# Replacements in a minibinder against a HicA family toxin

The target was a HicA family toxin of a type II toxin-antitoxin system, from a Thermoleophilia bacterium. Every structure and binding effect described here was predicted by computation, not measured.

Target sequence: MGPQLPSLTAKQLVKLLKRHGFETAGFDGSHQFLRHPDGRITTVPMHAGVTIKKGLMHEIMRQCGLTRDDLFRK

Starting design, a helical minibinder of 74 residues: QSVRRLMRRLVRLYARAQENAEDLPVSDIRRMLKEFKKLLKILIEHSRVSRRMKEFFEQMYRQMKRLLRDVERQ

Modelled complex:
């Protein structure tokens, strides 16, 4: 767990994941599924206006192979 | 009993483990993984589920196994 991740909303995180090659793969009413062509997957809880909790953010980053530097690049 | 309901249950197990990995007892994560495997076997045998969708949930299972190993390692 890293100590200083920027706070992202669900929409911001999905947008970041799409920039890194992830594609939306369905939705179950409250979670957006995302899949990368190389087989990586994650889910993002889609609560409008709420930032992703830090523990969850770390886990999604691990699952998607994202680094802290990826969060600061546009 | 629809396939949609089965897929929703699988995602909820995955999302709960992913969102709460730092807060849940290891025994709870183990139990969730066992339930996920049970439901996945049913999904894989379902004729209306595409190969691509089966592979998606199989990848979810692999990622839950990694999550459990990470939590056990501490």
């Amino acid at each position: 767990m890293g100590p200083q991740l920027p706070s992202l909303t669900a929409k911001q995180l999905v947008k970041l994941l799409k920039r890194h090659g992830f594609e939306t793969a369905g939705f179950d009413g409250s979670h957006q599924f995302l899949r990368h062509p190389d087989g990586r997957i994650t889910t993002v809880p889609m609560h409008a206006g709420v930032t992703i909790k830090k523990g969850l953010m770390h886990e999604i980053m691990r699952q998607c192979g994202l680094t802290r530097d990826d969060l600061f690049r546009k | 009993q629809s396939v949609r309901r089965l897929m929703r249950r699988l995602v909820r197990l995955y999302a709960r483990a992913q969102e709460n990995a730092e807060d849940l007892p290891v025994s709870d994560i183990r139990r969730m993984l066992k339930e996920f495997k049970k439901l996945l076997k049913i999904l894989i045998e379902h004729s209306r589920v595409s190969r691509r969708m089966k592979e998606f949930f199989e990848q979810m299972y692999r990622q839950m196994k990694r999550l459990l190993r990470d939590v056990e390692r501490q």

The starting design lay with helices 1 and 3 against the target's strands and an adjoining helix. From binder helix 1, Val11, Tyr14 and Ala15 rested on target Phe33, Thr43 and His31, respectively, while Tyr14, Gln18 and Glu19 supplied hydrogen bonds. From helix 3, Phe56 sat among target Ala25, Phe33, Arg35 and Ile41. Binder Gln59, Met60 and Gln63 also gathered around Ile41, and binder Asp70 formed a salt bridge with target Arg62.

## 1. E19Y/M60N

Binder Glu19 had hydrogen-bonded to target His31 and leaned on Leu56, while binder Met60 covered target Ile41. With E19Y/M60N introduced, predicted affinity fell relative to the starting design.

No reliable bound structure emerged. Losing the carboxylate beside histidine or putting a polar amide against isoleucine could each have been costly, but their effects were not separated. Neither replacement was kept.

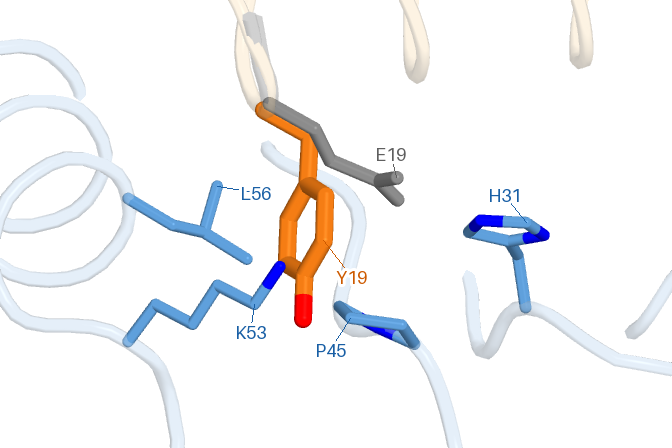
E19Y laid onto the earlier design's pose, with the old side chain in gray, the new one in orange, and target His31, Pro45, Lys53 and Leu56 in blue. Dashes in these pictures mark polar contacts in a single prediction; the text follows the consensus of the predictions, so the two can differ.

## 2. V11N/Q63D

Binder Val11 had touched target Phe33, and binder Gln63 had lain against target Ile41, hydrogen-bonding to its backbone. V11N/Q63D was noted as probably a worse binder, by prediction, than the starting design.

The binder could not be placed with confidence, so there were no new contacts to show which replacement was responsible. The pair was set aside.

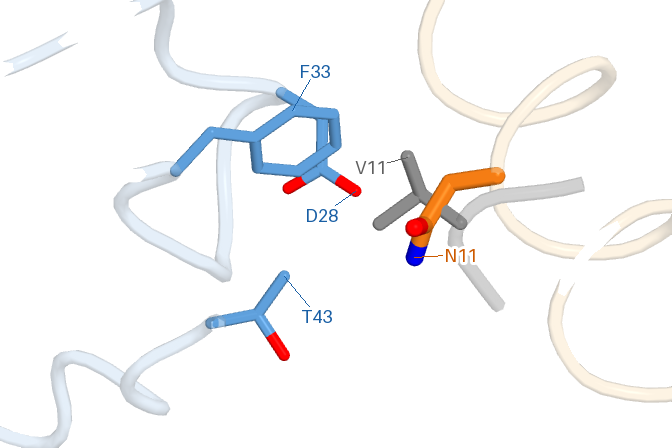
V11N beside target Asp28, Phe33 and Thr43.

## 3. R12I/Q59T

Binder Arg12, in helix 1, had only grazed target Asp28, Ser30 and His31. Binder Gln59 had rested on target Gly39 and Ile41. The binder with R12I/Q59T was expected to bind about as avidly as the starting design.

Ile12 found no lasting partner, and the shorter Thr59 kept Ile41 but no longer reached Gly39. The lost contacts apparently contributed little. The starting design remained the best design so far.

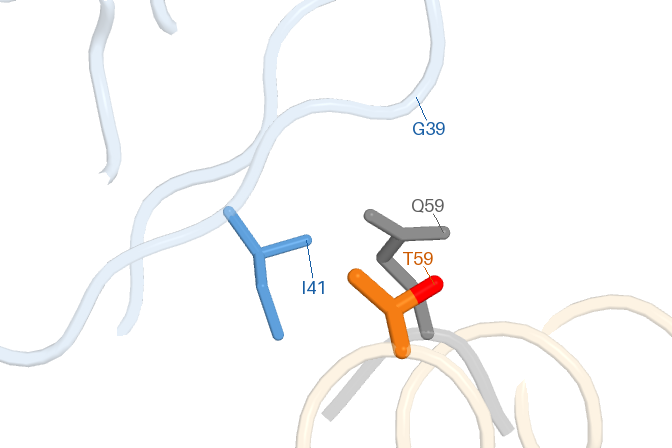
Q59T beside target Gly39 and Ile41.

## 4. Q63D

Binder Gln63, which hydrogen-bonded to the backbone of target Ile41, was now replaced alone. Under Q63D, modelled binding was worse, and the replacement was dropped.

The bound arrangement was uncertain. Aspartate is shorter than glutamine, carries a charge and has no side-chain hydrogen-bond donor, so it probably suited this strand backbone poorly. Q63D could therefore have been enough to account for design 2.

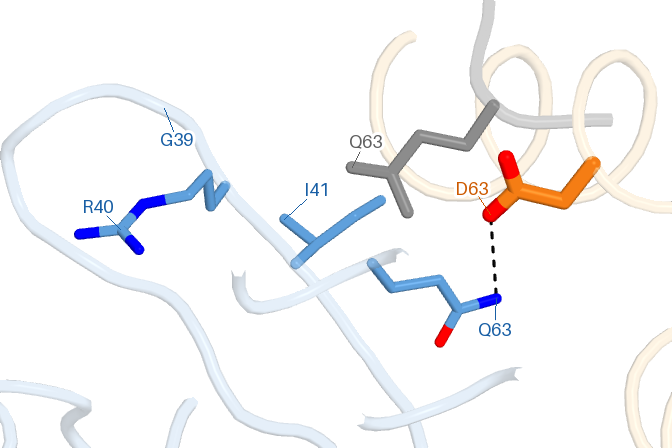
Binder Q63D near target Gly39, Arg40, Ile41 and Gln63.

## 5. A21F/L40F

Neither binder Ala21, in helix 1, nor Leu40, in helix 2, had been in regular contact with the target. The complex bearing A21F/L40F was predicted to be tighter than with the starting design.

Phe21 reached Gly55 and Glu59 on the target helix, while Phe40 stayed out of the interface. Glycine leaves an open patch on a helix that an aromatic ring can cover, making Phe21 the likelier contributor, though it was not added alone.

Elsewhere, binder Glu19 gained a hydrogen bond to target His47, binder Asp23 formed a salt bridge with target Lys53, and the Gln63 residues of the two chains met. Binder Gln18 and Glu19 lost their packing against target Gln63 and Leu56, respectively. Both replacements were carried forward.

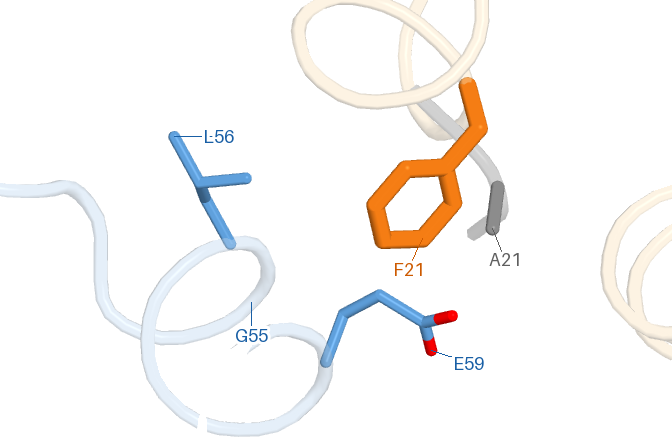
A21F beside target Gly55, Leu56 and Glu59.

## 6. F21N

Binder Phe21 had covered target Gly55 and Glu59. Once the binder acquired F21N, the complex was computed to be less stable than with the best design so far.

No dependable placement was found. A small polar amide presumably could not cover the helix as the ring had, which supported a role for Phe21 in design 5. Phenylalanine stayed.

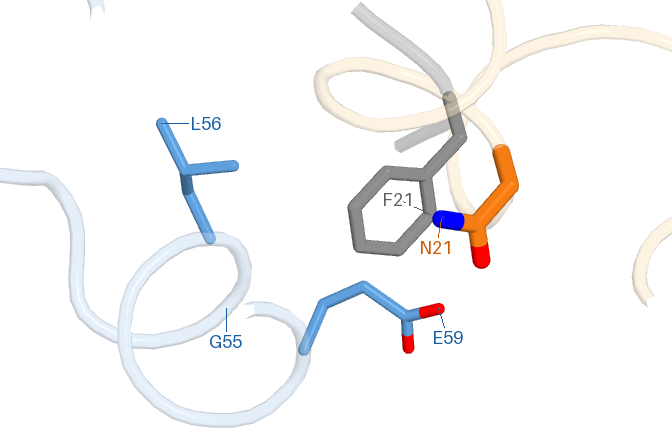
F21N beside target Gly55, Leu56 and Glu59.

## 7. D23A/Q63W

Binder Asp23 had paired with target Lys53. Binder Gln63 had bonded to the target's Ile41 backbone and touched target Gln63. With D23A/Q63W introduced, predicted affinity fell.

The model did not settle on a bound structure. Alanine could not keep the salt bridge, and tryptophan may have been too bulky for the space beside the strand, but neither cause was isolated. Both replacements were discarded.

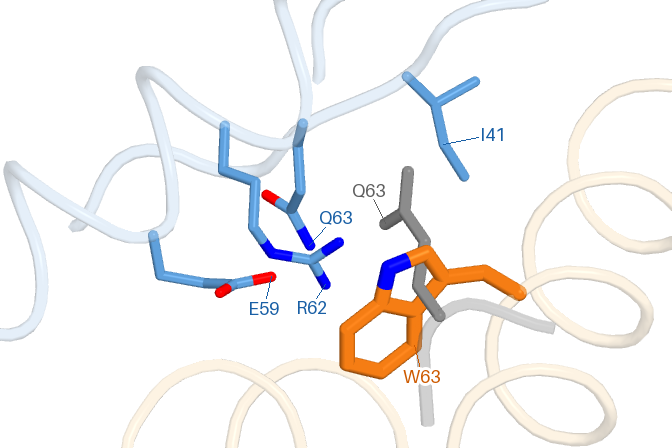
Binder Q63W near target Ile41, Glu59, Arg62 and Gln63.

## 8. S27N/R62K

Binder Ser27, in helix 2, and binder Arg62, in helix 3, had no consistent partners on the target. The prediction marked S27N/R62K as probably a neutral change.

Neither new side chain engaged the target. Binder Phe21 lost contact with target Gly55, and the salt bridge from binder Asp23 to target Lys53 disappeared, suggesting that neither contact was essential. The best design so far was unchanged.

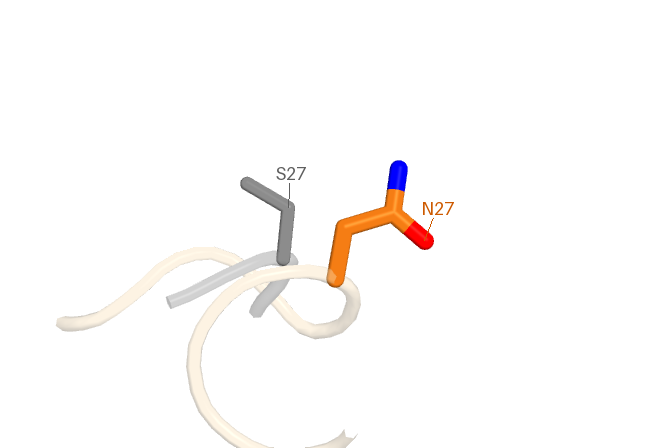
S27N, with no target residue close enough to be drawn.

## 9. Q63P

Binder Gln63 had lain against target Ile41 and Gln63, hydrogen-bonded to the backbone of the former. The binder with Q63P was expected to bind less avidly than the best design so far.

Its position on the target was unresolved. Proline has no side-chain amide to offer and tends to disrupt a helix, so it may have both removed the bond and distorted helix 3. It was not kept.

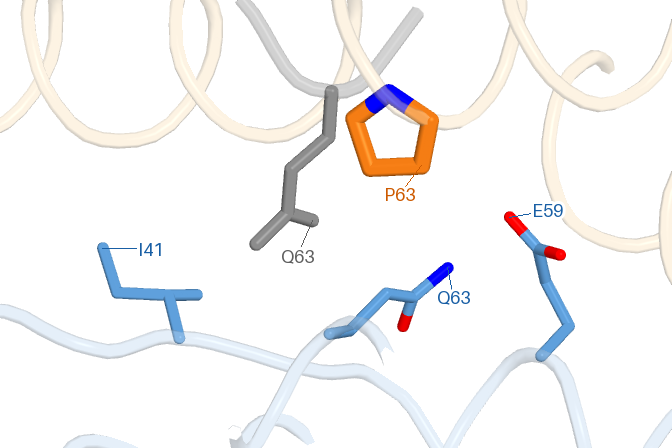
Binder Q63P near target Ile41, Glu59 and Gln63.

## 10. R8Y

Binder Arg8, early in helix 1, had only brushed target Asp28. Under R8Y, predicted binding was far better.

Tyr8 lay against target Phe27 and hydrogen-bonded to the backbone of Asp28. Binder Met7 and Val11 also met Phe27, and the backbone of binder Arg52 gained a hydrogen bond to target Arg35. Tyrosine probably suited this site by offering both a ring for packing and a hydroxyl for hydrogen bonding. R8Y was carried forward.

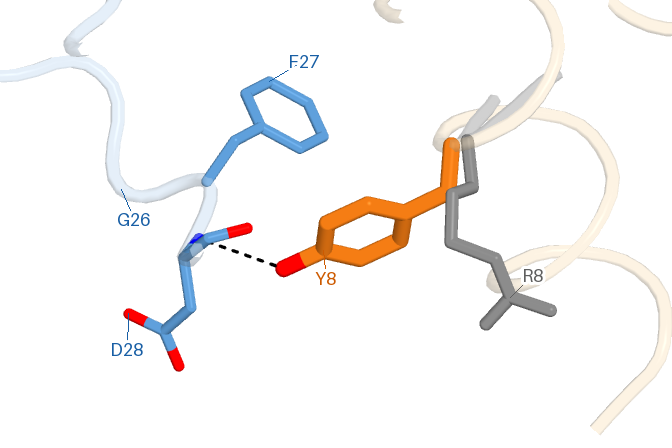
R8Y beside target Gly26, Phe27 and Asp28.

## 11. Q18N/E22D

Binder Gln18 had hydrogen-bonded to target Thr42 and Gln63 and rested on Leu56. Binder Glu22 had skimmed target Gly55 and Leu56. The complex bearing Q18N/E22D was predicted to be looser than with the best design so far.

Asn18 kept the bond to target Gln63 and touched Thr43, but lost Thr42 and Leu56. Asp22 just reached Gly55, and the two Gln63 residues gained a hydrogen bond. Asparagine, one methylene shorter, may have been unable to span strand and helix as glutamine had. The pair was dropped.

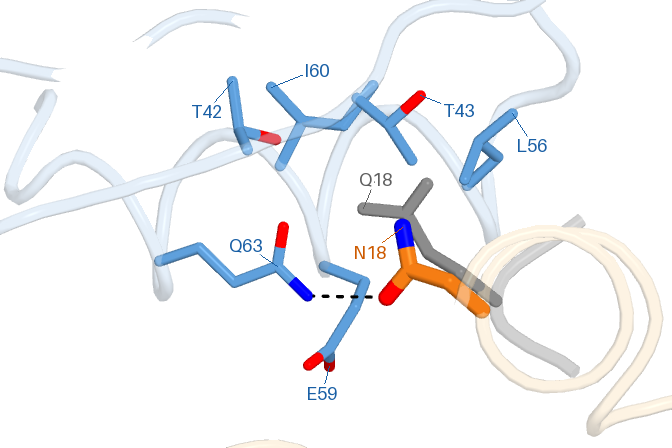
Q18N among target Thr42, Thr43, Leu56, Glu59, Ile60 and Gln63.

## 12. Q18N

Binder Gln18, the link to target Thr42, Leu56 and Gln63, was next shortened alone. Once the binder acquired Q18N, the complex was computed to be far less stable than with the best design so far.

No trustworthy bound structure was obtained. Since both residues carry an amide, glutamine's reach appeared important, and it was retained. The contacts did not explain why the loss had been milder alongside E22D.

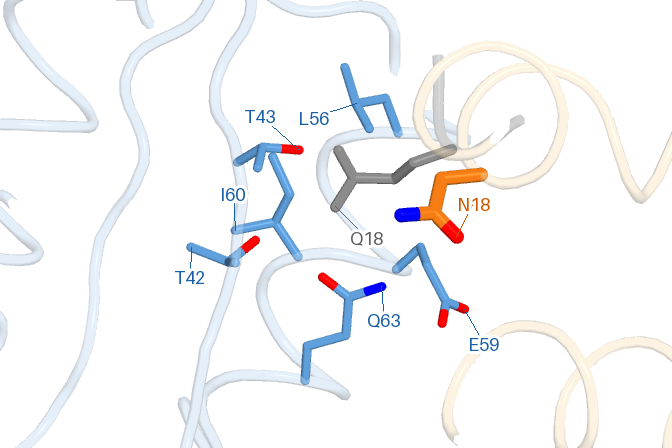
Q18N alone, with target Thr42, Thr43, Leu56, Glu59, Ile60 and Gln63.

## 13. R52M/R66L

Both binder arginines had sat near like charges: Arg52 bonded through its backbone to target Arg35, and Arg66 lay against target Arg62. With R52M/R66L introduced, predicted affinity fell.

Met52 rested on Arg35, Leu66 scarcely reached Arg62, and a salt bridge from binder Glu55 to target Arg35 was lost. Any relief of charge repulsion seemed to be outweighed by the lost interactions. Both arginines stayed.

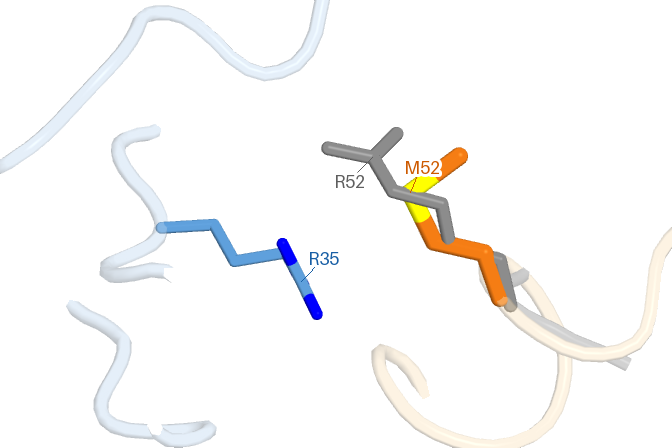
R52M beside target Arg35.

## 14. M7F/L67S

Binder Met7 had leaned on target Phe27, and binder Leu67 had made glancing contact with target Glu59. M7F/L67S was noted as probably a far worse binder, according to the prediction.

The complex was too uncertain to read contacts from. A rigid ring might have crowded Phe27, or serine might have weakened helix 3, but the cause remained open. Neither replacement was kept.

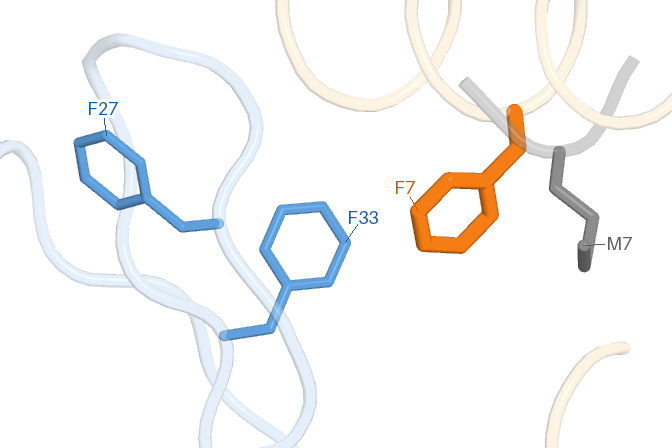
M7F near target Phe27 and Phe33.

## 15. E22K/R66H

Binder Glu22 had lightly touched target Gly55 and Leu56, and binder Arg66 had lain along target Arg62. The binder with E22K/R66H was expected to bind far less avidly than the best design so far.

Lys22 had no lasting contact, His66 still touched Arg62, and the two Gln63 residues gained a hydrogen bond. However, binder Tyr8 and Arg52 lost their hydrogen bonds to target Asp28 and Arg35, and binder Phe21 left target Gly55. Such scattered losses suggested a shift in how the binder sat, which could not be assigned to either replacement. Both were dropped.

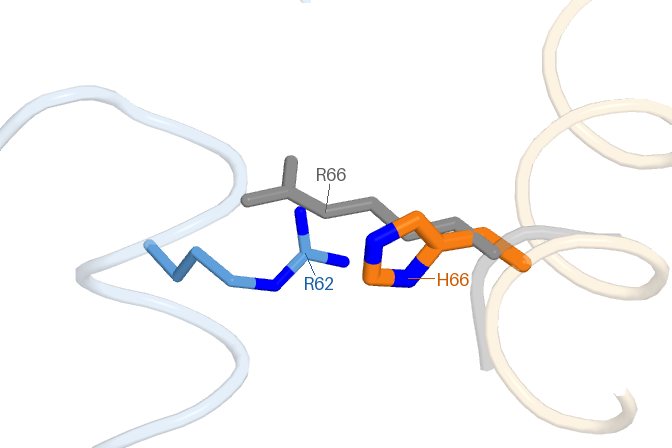
R66H beside target Arg62.

## 16. Y8A/E19I

Binder Tyr8 had engaged target Phe27 and the Asp28 backbone. Binder Glu19 had hydrogen-bonded to target His31 and His47 while touching Pro45. Under Y8A/E19I, modelled binding was far worse.

No convincing placement emerged. Neither new side chain can form hydrogen bonds, so helix 1 plausibly lost its hold at both sites, though their shares were unknown. Tyr8 and Glu19 were retained.

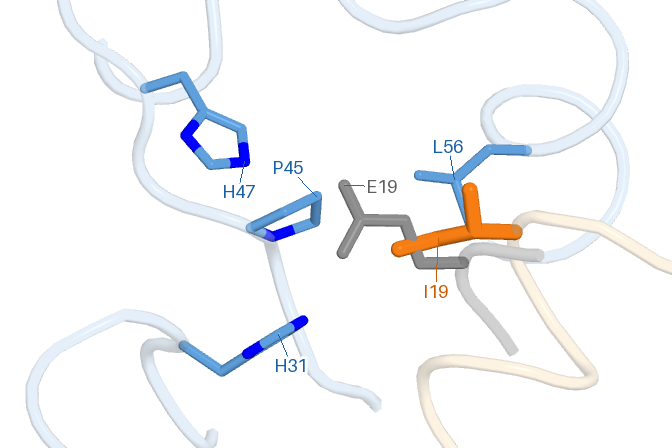
E19I near target His31, Pro45, His47 and Leu56.

## 17. V11N/Q63N

Binder Val11 had sat against target Phe27 and Phe33. Binder Gln63 had touched target Ile41 and Gln63 and bonded to the Ile41 backbone. The complex bearing V11N/Q63N was predicted to be tighter than with the best design so far.

Asn11 kept Phe33 and both touched and hydrogen-bonded to target Asp28. Asn63 preserved the backbone bond and the contact with target Gln63. Binder Tyr14 gained target Ile41, and binder Gln18 bonded to the backbone of target Thr43. In exchange, binder Met7 and Tyr8 left Phe27, and Tyr8 lost its bond to Asp28.

The new polar contacts may have outweighed those losses, though neither replacement was tested alone. V11N had also appeared in design 2, on a different background, and the contrast fitted a preference for a neutral amide at binder position 63. Both replacements were kept.

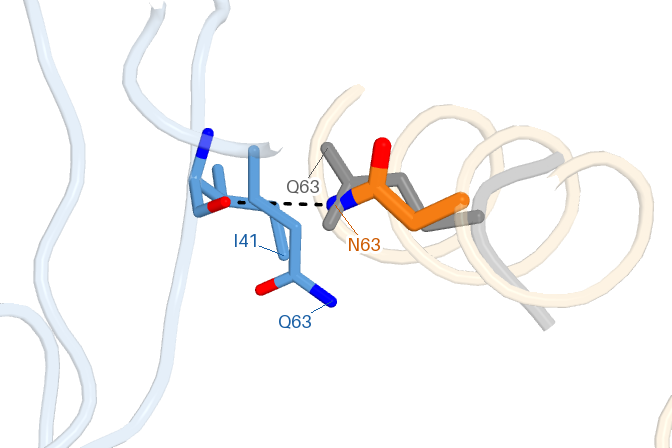
Binder Q63N beside target Ile41 and Gln63.

## The final design

Design 17 was the best overall. It carried R8Y/V11N/A21F/L40F/Q63N, had a confidently modelled interface, and was predicted to bind far better than the starting design.

Final sequence: QSVRRLMYRLNRLYARAQENFEDLPVSDIRRMLKEFKKLFKILIEHSRVSRRMKEFFEQMYRNMKRLLRDVERQ

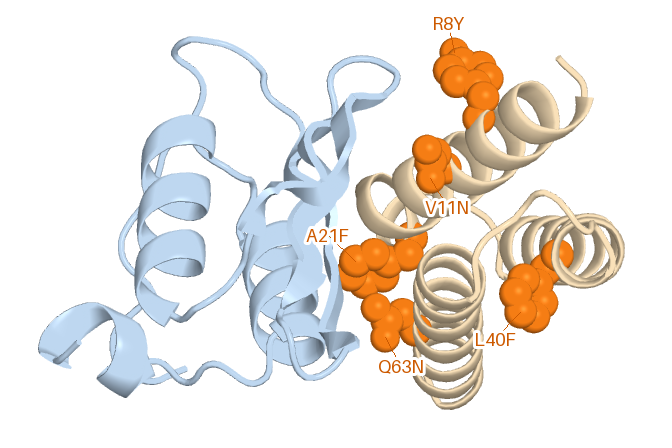
The whole final complex, with the target in pale blue, the binder in pale orange, and side chains that differ from the start as orange spheres.

## What this target wants from a binder

On binder helix 1, the predictions favored aromatic residues at both ends of the contact face: tyrosine at position 8 by target Asp28, and phenylalanine at 21 over target Gly55 and Glu59. Between them, they favored a full-length glutamine at 18, linking the target's strand and helix. The preferred design also had Asn11 bonded to target Asp28, Tyr14 on target Ile41 and Thr43, and Glu19 bonded to target His31 and His47.

On helix 3, they favored a neutral amide at 63, able to bond to the target's Ile41 backbone. Hydrophobic Phe56 and Met60 covered target Phe33 and Ile41, and Asp70 paired with target Arg62, although none was varied alone.

The predictions argued against asparagine at binder positions 18 or 21 and against aspartate or proline at 63. From paired replacements only, they also discouraged tryptophan at 63, giving up Glu19, M7F/L67S, E22K/R66H, and making Arg52 and Arg66 hydrophobic despite the like charges nearby. The replacements tried at 12, 27, 59 and 62 made little predicted difference.